The nanobody covered a mostly helical surface of a DUF2624 domain-containing protein from Peribacillus. Aromatic and aliphatic side chains from near both ends of the target chain made up much of this patch, along with a lysine and a further helical stretch carrying an isoleucine, a glutamine and a tyrosine. Every structure and binding verdict here came from computation, with no experimental measurement behind it.

Target sequence: MKFYEMMVNQKINNIKRDELLKIGRQYGVILSPEHAEKIASILNGKNINIFDPQQRQQVIQNIAAIAGKKTALQIESIFNKLT

Starting nanobody, numbered sequentially along the chain rather than by an antibody scheme: AVQLQASGGGFVQPGGSLRLSCAASGFISPRYALGWFRQAPGKEREFVSAIGLPFFDTYYADSVKGRFTISRDNSKNTVYLQMNSLRAEDTATYYCARALLEDDGYGRFRLVPDVWGQGTQVTVSS

In the starting model, Phe55 of CDR2 sat against target Val8, Lys11, Ile23 and Leu82. Beside it, Pro54 touched target Tyr4 and made a backbone hydrogen bond to Tyr27, Phe56 leaned on target Gln26, and Asp57 formed a salt bridge with target Lys11. Framework Asn74 also hydrogen-bonded to Gln26. Arg31 of CDR1 lay on target Tyr4, while Leu101, Asp103 and Phe109 of CDR3 gathered around target Phe3. Each trial was made from, and compared with, the best design so far, called the template.

## Trial 1: Phe56→Ile

Phe56→Ile in CDR2 gave a poorer predicted binder. The phenyl ring had rested on target Gln26, whereas the isoleucine variant could not be placed on the target with confidence. Isoleucine is still hydrophobic but branches at the beta carbon, next to the backbone, which may have suited this loop badly. The starting design remained the template.

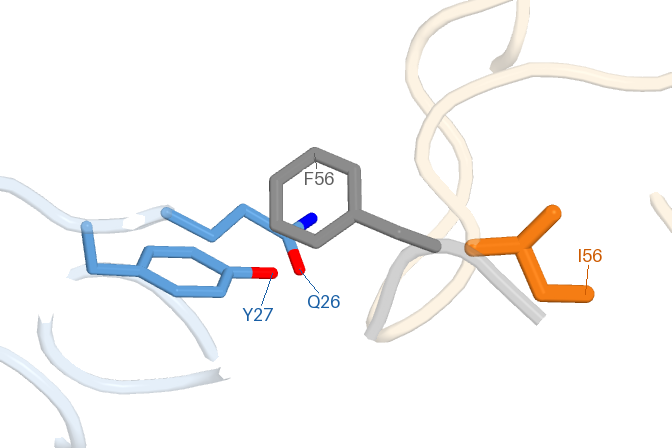
Phe56→Ile near target Gln26 and Tyr27, with the old side chain in gray, the new one in orange and target residues in blue. Only one of the repeated predictions is pictured each time, with dashes for its possible hydrogen bonds; only those that persist from model to model count as bonds in the text.

## Trial 2: Arg31→Tyr

With Arg31→Tyr in CDR1, predicted binding was reduced. Arginine had lain against target Tyr4, close to the like charge of target Lys2. Tyrosine would remove that repulsion, but the variant had no reliable binding mode. Possibly a rigid ring could not reproduce the fit of the flexible arginine, which stayed.

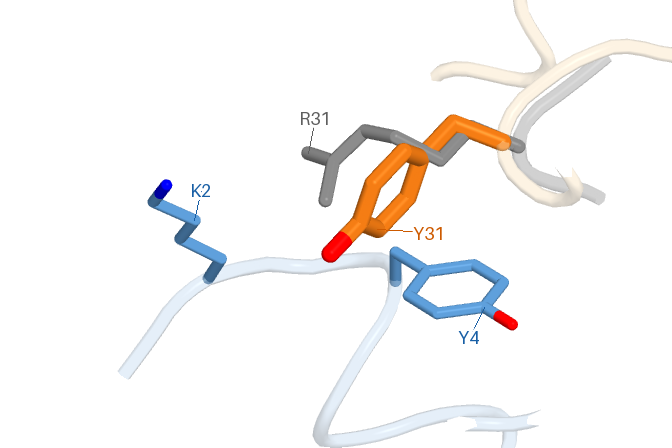
Arg31→Tyr beside target Lys2 and Tyr4.

## Trial 3: Leu101→Asn and Asp103→Asn

The CDR3 pair Leu101→Asn and Asp103→Asn scored below the template and was dropped. Leu101 had contacted target Phe3 and Met7, and Asp103 had also touched Phe3; the new contacts were too uncertain to read. A polar amide is a plausible mismatch for those greasy partners, but neither mutation was tested alone.

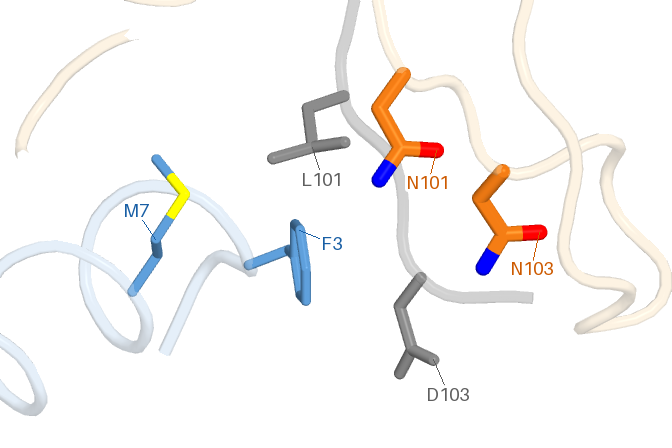
Leu101→Asn and Asp103→Asn, laid onto the earlier design's pose, with target Phe3 and Met7.

## Trial 4: Phe56→Val

Phe56→Val was expected to reduce affinity, so the template stood. No dependable model emerged to show what replaced the ring's contact with target Gln26. Valine shares isoleucine's beta branch, adding to the suspicion that bulk close to the backbone was unwelcome here.

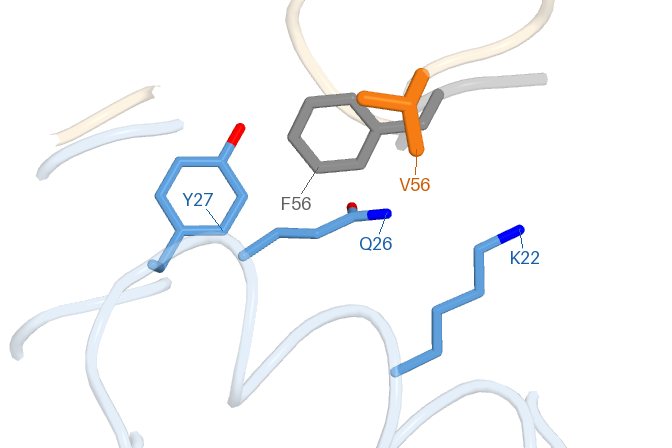
Phe56→Val with target Lys22, Gln26 and Tyr27.

## Trial 5: Pro30→Asp and Phe55→Leu

Combining Pro30→Asp in CDR1 with Phe55→Leu in CDR2 produced a poorer predicted binder, which was set aside. Pro30 had only grazed target Tyr4 and Lys81, while Phe55 had been lodged among Val8, Lys11, Ile23 and Leu82. The variant's placement was uncertain. Leucine may have underfilled that site, or losing proline may have loosened CDR1.

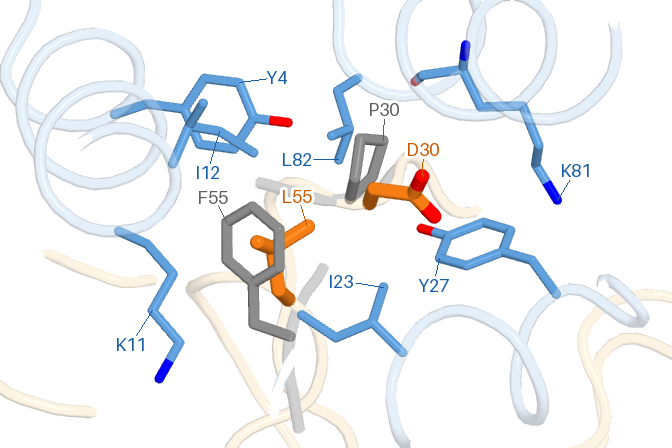
Phe55→Leu and Pro30→Asp among target Tyr4, Lys11, Ile12, Ile23, Tyr27, Lys81 and Leu82.

## Trial 6: Phe55→Tyr and Glu102→Ile

Phe55→Tyr together with Glu102→Ile reduced predicted binding, and neither was kept. Glu102 in CDR3 had scarcely reached target Phe3, whereas the change at 55 added a hydroxyl to a ring in largely nonpolar surroundings. That made tyrosine the likelier suspect, although a double mutant without a trustworthy pose could not settle it.

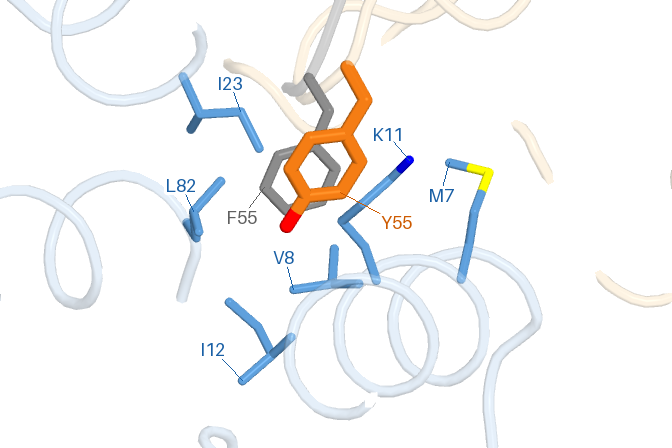
Phe55→Tyr with target Met7, Val8, Lys11, Ile12, Ile23 and Leu82.

## Trial 7: Pro30→Phe and Phe55→Gln

The variant carrying Pro30→Phe and Phe55→Gln was expected to be a weaker binder and was discarded. It put a ring at the fringe, near target Tyr4 and Lys81, and removed the one lying against Val8, Ile23 and Leu82. No convincing complex resulted. Glutamine probably matched that hydrophobic site poorly, though either mutation could have contributed.

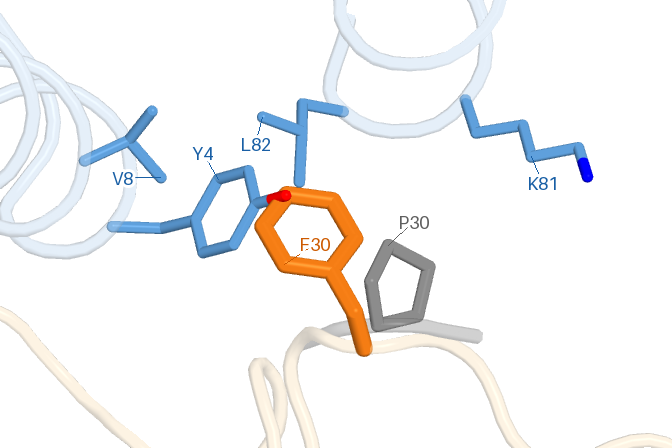
Pro30→Phe, overlaid on the earlier design's pose, near target Tyr4, Val8, Lys81 and Leu82.

## Trial 8: Pro30→Val

On its own, Pro30→Val scored below the template, which was still the starting design. Proline's faint contacts with target Tyr4 and Lys81 did not explain this, and valine's could not be assigned reliably. Because proline restricts the backbone, its value may have lain in shaping CDR1.

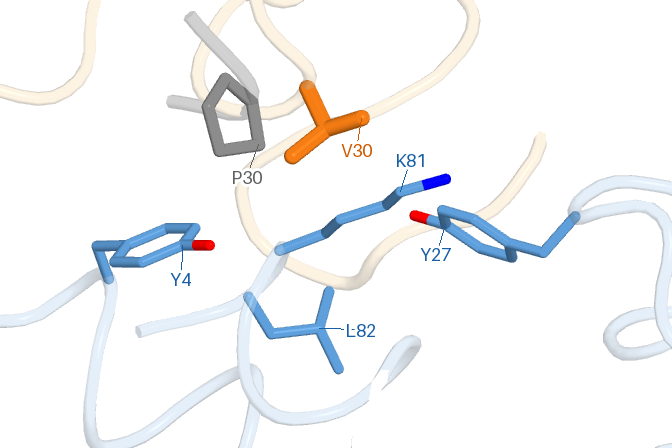
Pro30→Val, superimposed on the earlier design's pose, with target Tyr4, Tyr27, Lys81 and Leu82.

## Trial 9: Phe56→Asn

Phe56→Asn greatly improved predicted binding, and this variant became the template. Asparagine only brushed target Gln26, where phenylalanine had pressed against it, but binder Leu53 and Pro54 both gained backbone hydrogen bonds to that glutamine. A smaller polar residue without a beta branch may have let the loop settle against the Gln26 amide. The benefit of a mutation can thus appear in its neighbours' contacts.

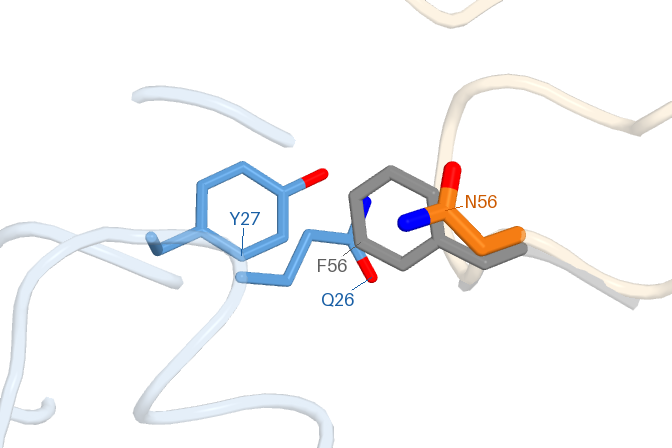
Phe56→Asn next to target Gln26 and Tyr27.

## Trial 10: Glu102→Arg and Phe109→Val

In CDR3, Glu102→Arg plus Phe109→Val was expected to enhance affinity, and both were carried forward. Position 102 stayed at the very edge of target Phe3 despite the charge reversal, and Val109 made less contact with Phe3 than phenylalanine had. These contacts did not account for the gain, and neither mutation could be credited separately.

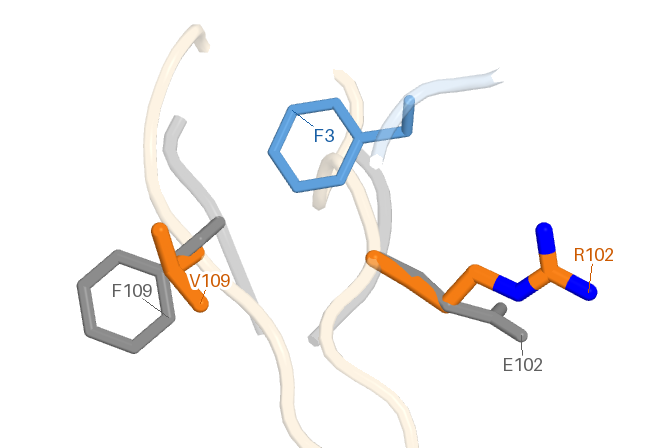
Glu102→Arg and Phe109→Val around target Phe3.

## Trial 11: Asn56→Gly

Asn56→Gly made a poorer predicted binder than the new template. In that template's model, Asn56 had come to rest against target Gln26, which glycine hardly reached. Simply making room was apparently not enough: asparagine may have supplied useful contact while keeping the loop less floppy. It was retained.

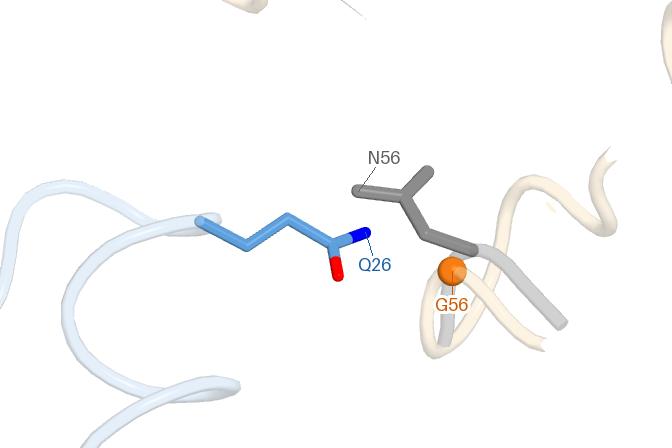
Asn56→Gly beside target Gln26.

## Trial 12: Leu101→Pro

After Leu101→Pro, predicted binding was essentially unchanged. Leucine's partner in this template was target Met7, and proline kept that contact. Its nonpolar ring seemed an adequate substitute against the methionine, but with no clear advantage, Leu101 stayed.

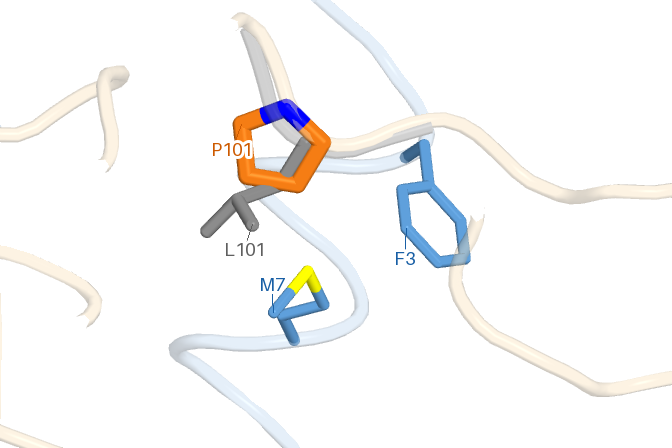
Leu101→Pro with target Phe3 and Met7.

## Trial 13: Asn56→Thr

Asn56→Thr scored far below the template and was rejected. Threonine kept only a glancing touch on target Gln26, and a contact gained between binder Leu101 and target Phe3 did not compensate. Threonine is polar and close to asparagine in size, but beta-branched like isoleucine and valine. All three lost to their respective templates, suggesting that shape mattered here beyond polarity.

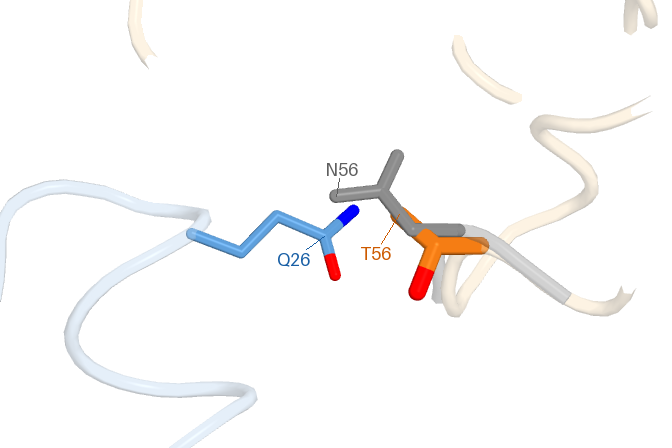
Asn56→Thr near target Gln26.

## Trial 14: Asp57→Gln

Asp57→Gln in CDR2 scored about level with the template and was not adopted. Aspartate had formed a salt bridge with target Lys11 while also sitting near the negative charge of target Glu19. Glutamine had neither interaction and just skimmed target Met7. The lost attraction and the relieved repulsion may have roughly cancelled, a reason to judge any salt bridge together with the charges around it.

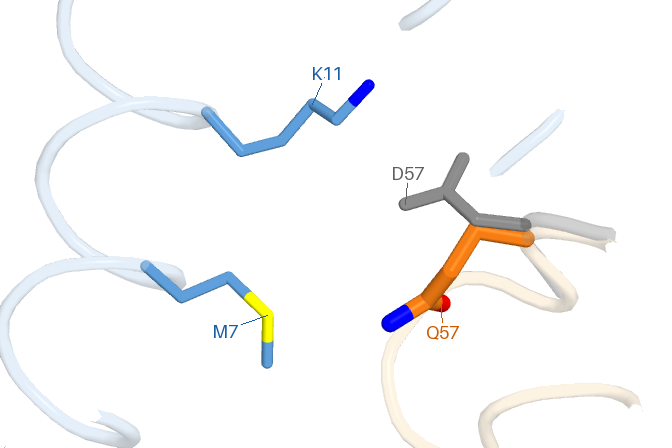
Asp57→Gln with target Met7 and Lys11.

## Trial 15: Phe55→Tyr

Tested alone, Phe55→Tyr was expected to give a much weaker binder. Tyrosine preserved the contacts with target Val8, Lys11, Ile23 and Leu82 and even added a hydrogen bond to the Val8 backbone. The contacts alone therefore did not explain the drop. Stripping water from the hydroxyl and fitting it into a snug hydrophobic site may have cost more than the bond returned. Phe55 remained.

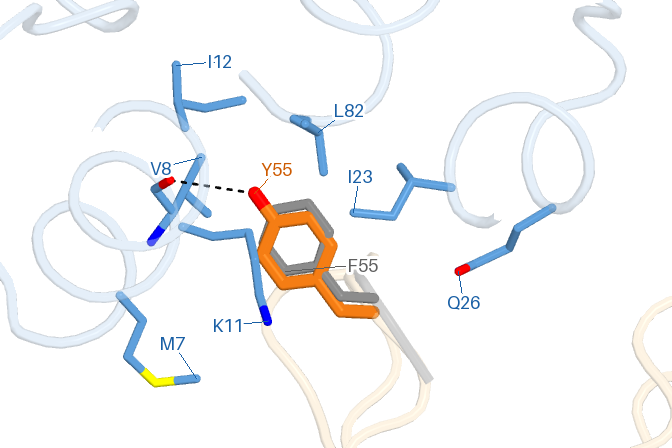
Phe55→Tyr amid target Met7, Val8, Lys11, Ile12, Ile23, Gln26 and Leu82.

## Trial 16: Arg31→Ser

Arg31→Ser reduced predicted binding and was left out. Both side chains contacted target Tyr4, and binder Val109 gained contact with target Phe3, so no obvious loss appeared. Taken with the tyrosine result at this position, it hinted that arginine's long, flexible, charged side chain suited the Tyr4 ring better than either hydroxyl-bearing replacement.

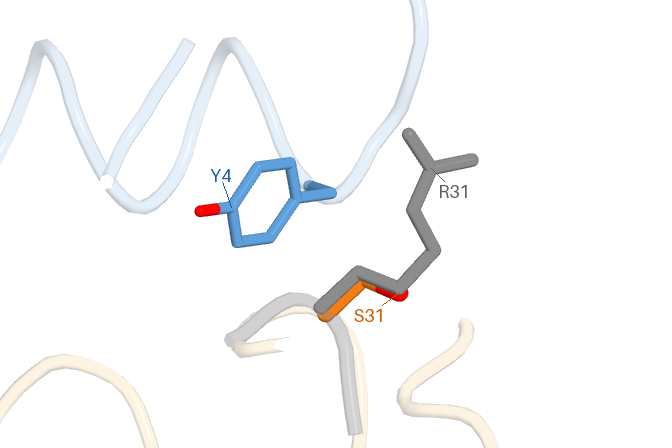
Arg31→Ser beside target Tyr4.

## Trial 17: Asp103→Tyr

The CDR3 mutation Asp103→Tyr yielded a poorer predicted binder. Tyrosine kept aspartate's contact with target Phe3 and extended to Met6, while binder Leu101 and Val109 both closed onto Phe3. The extra contacts left the result unexplained, though aspartate's charge or small size may have helped the loop. The template kept Asp103.

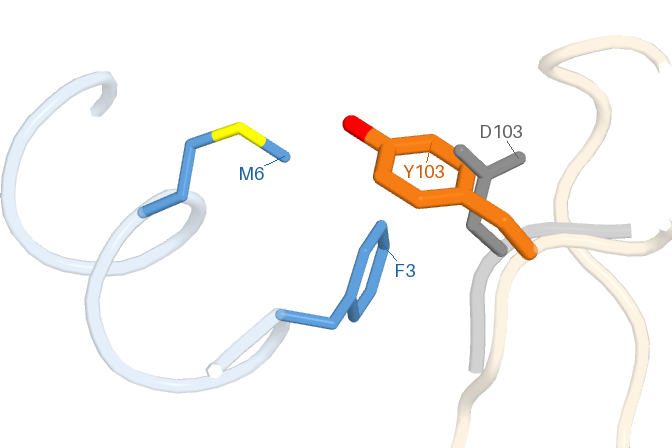
Asp103→Tyr with target Phe3 and Met6.

## Trial 18: Pro54→Ala

With Pro54→Ala in CDR2, the nanobody was expected to be a stronger binder, and the mutation was kept. Alanine gave up proline's contact with target Tyr4 but held the backbone hydrogen bonds to Gln26 and Tyr27. Meanwhile, binder Leu101 and Val109 gained packing against target Phe3. Removing the ring may have allowed a better overall seating, although similar Phe3 contacts had not been enough in trial 17.

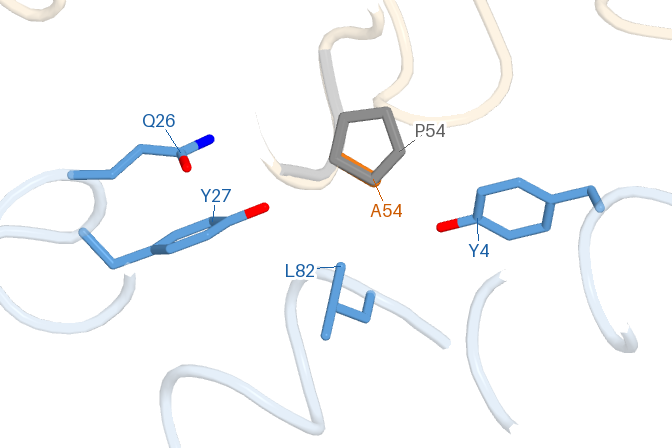
Pro54→Ala among target Tyr4, Gln26, Tyr27 and Leu82.

## The resulting design

The best design overall carried Pro54→Ala, Phe56→Asn, Glu102→Arg and Phe109→Val. It was a far better predicted binder than the start, and its interface was modelled with confidence.

Final sequence: AVQLQASGGGFVQPGGSLRLSCAASGFISPRYALGWFRQAPGKEREFVSAIGLAFNDTYYADSVKGRFTISRDNSKNTVYLQMNSLRAEDTATYYCARALLRDDGYGRVRLVPDVWGQGTQVTVSS

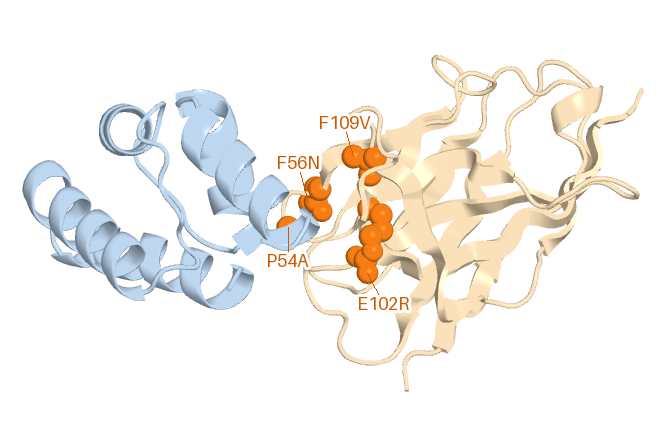
The whole final complex, with the target in pale blue, the binder in pale orange and the side chains that differ from the start as orange spheres.

## What this target wants from a binder

The predictions favored an interface centred on CDR2. Position 55 did best as phenylalanine, a plain aromatic ring against target Val8, Lys11, Ile23 and Leu82. Asparagine was preferred at 56 and alanine over proline at 54, with the backbone of 53 and 54 hydrogen-bonding to target Gln26, and that of 54 also to Tyr27.

Around this core, the models favored proline at binder position 30, arginine at 31 against target Tyr4, and aspartate at 103 beside target Phe3. Nonpolar leucine or proline served at 101 against target Met7, and position 57 accepted aspartate or glutamine. Binder Arg102 and Val109 were supported only as a pair.

The predictions argued against beta-branched residues or glycine at 56, a hydroxyl on the ring at 55, and tyrosine at 31 or 103. On this surface, an added contact or hydrogen bond did not reliably mean better predicted binding.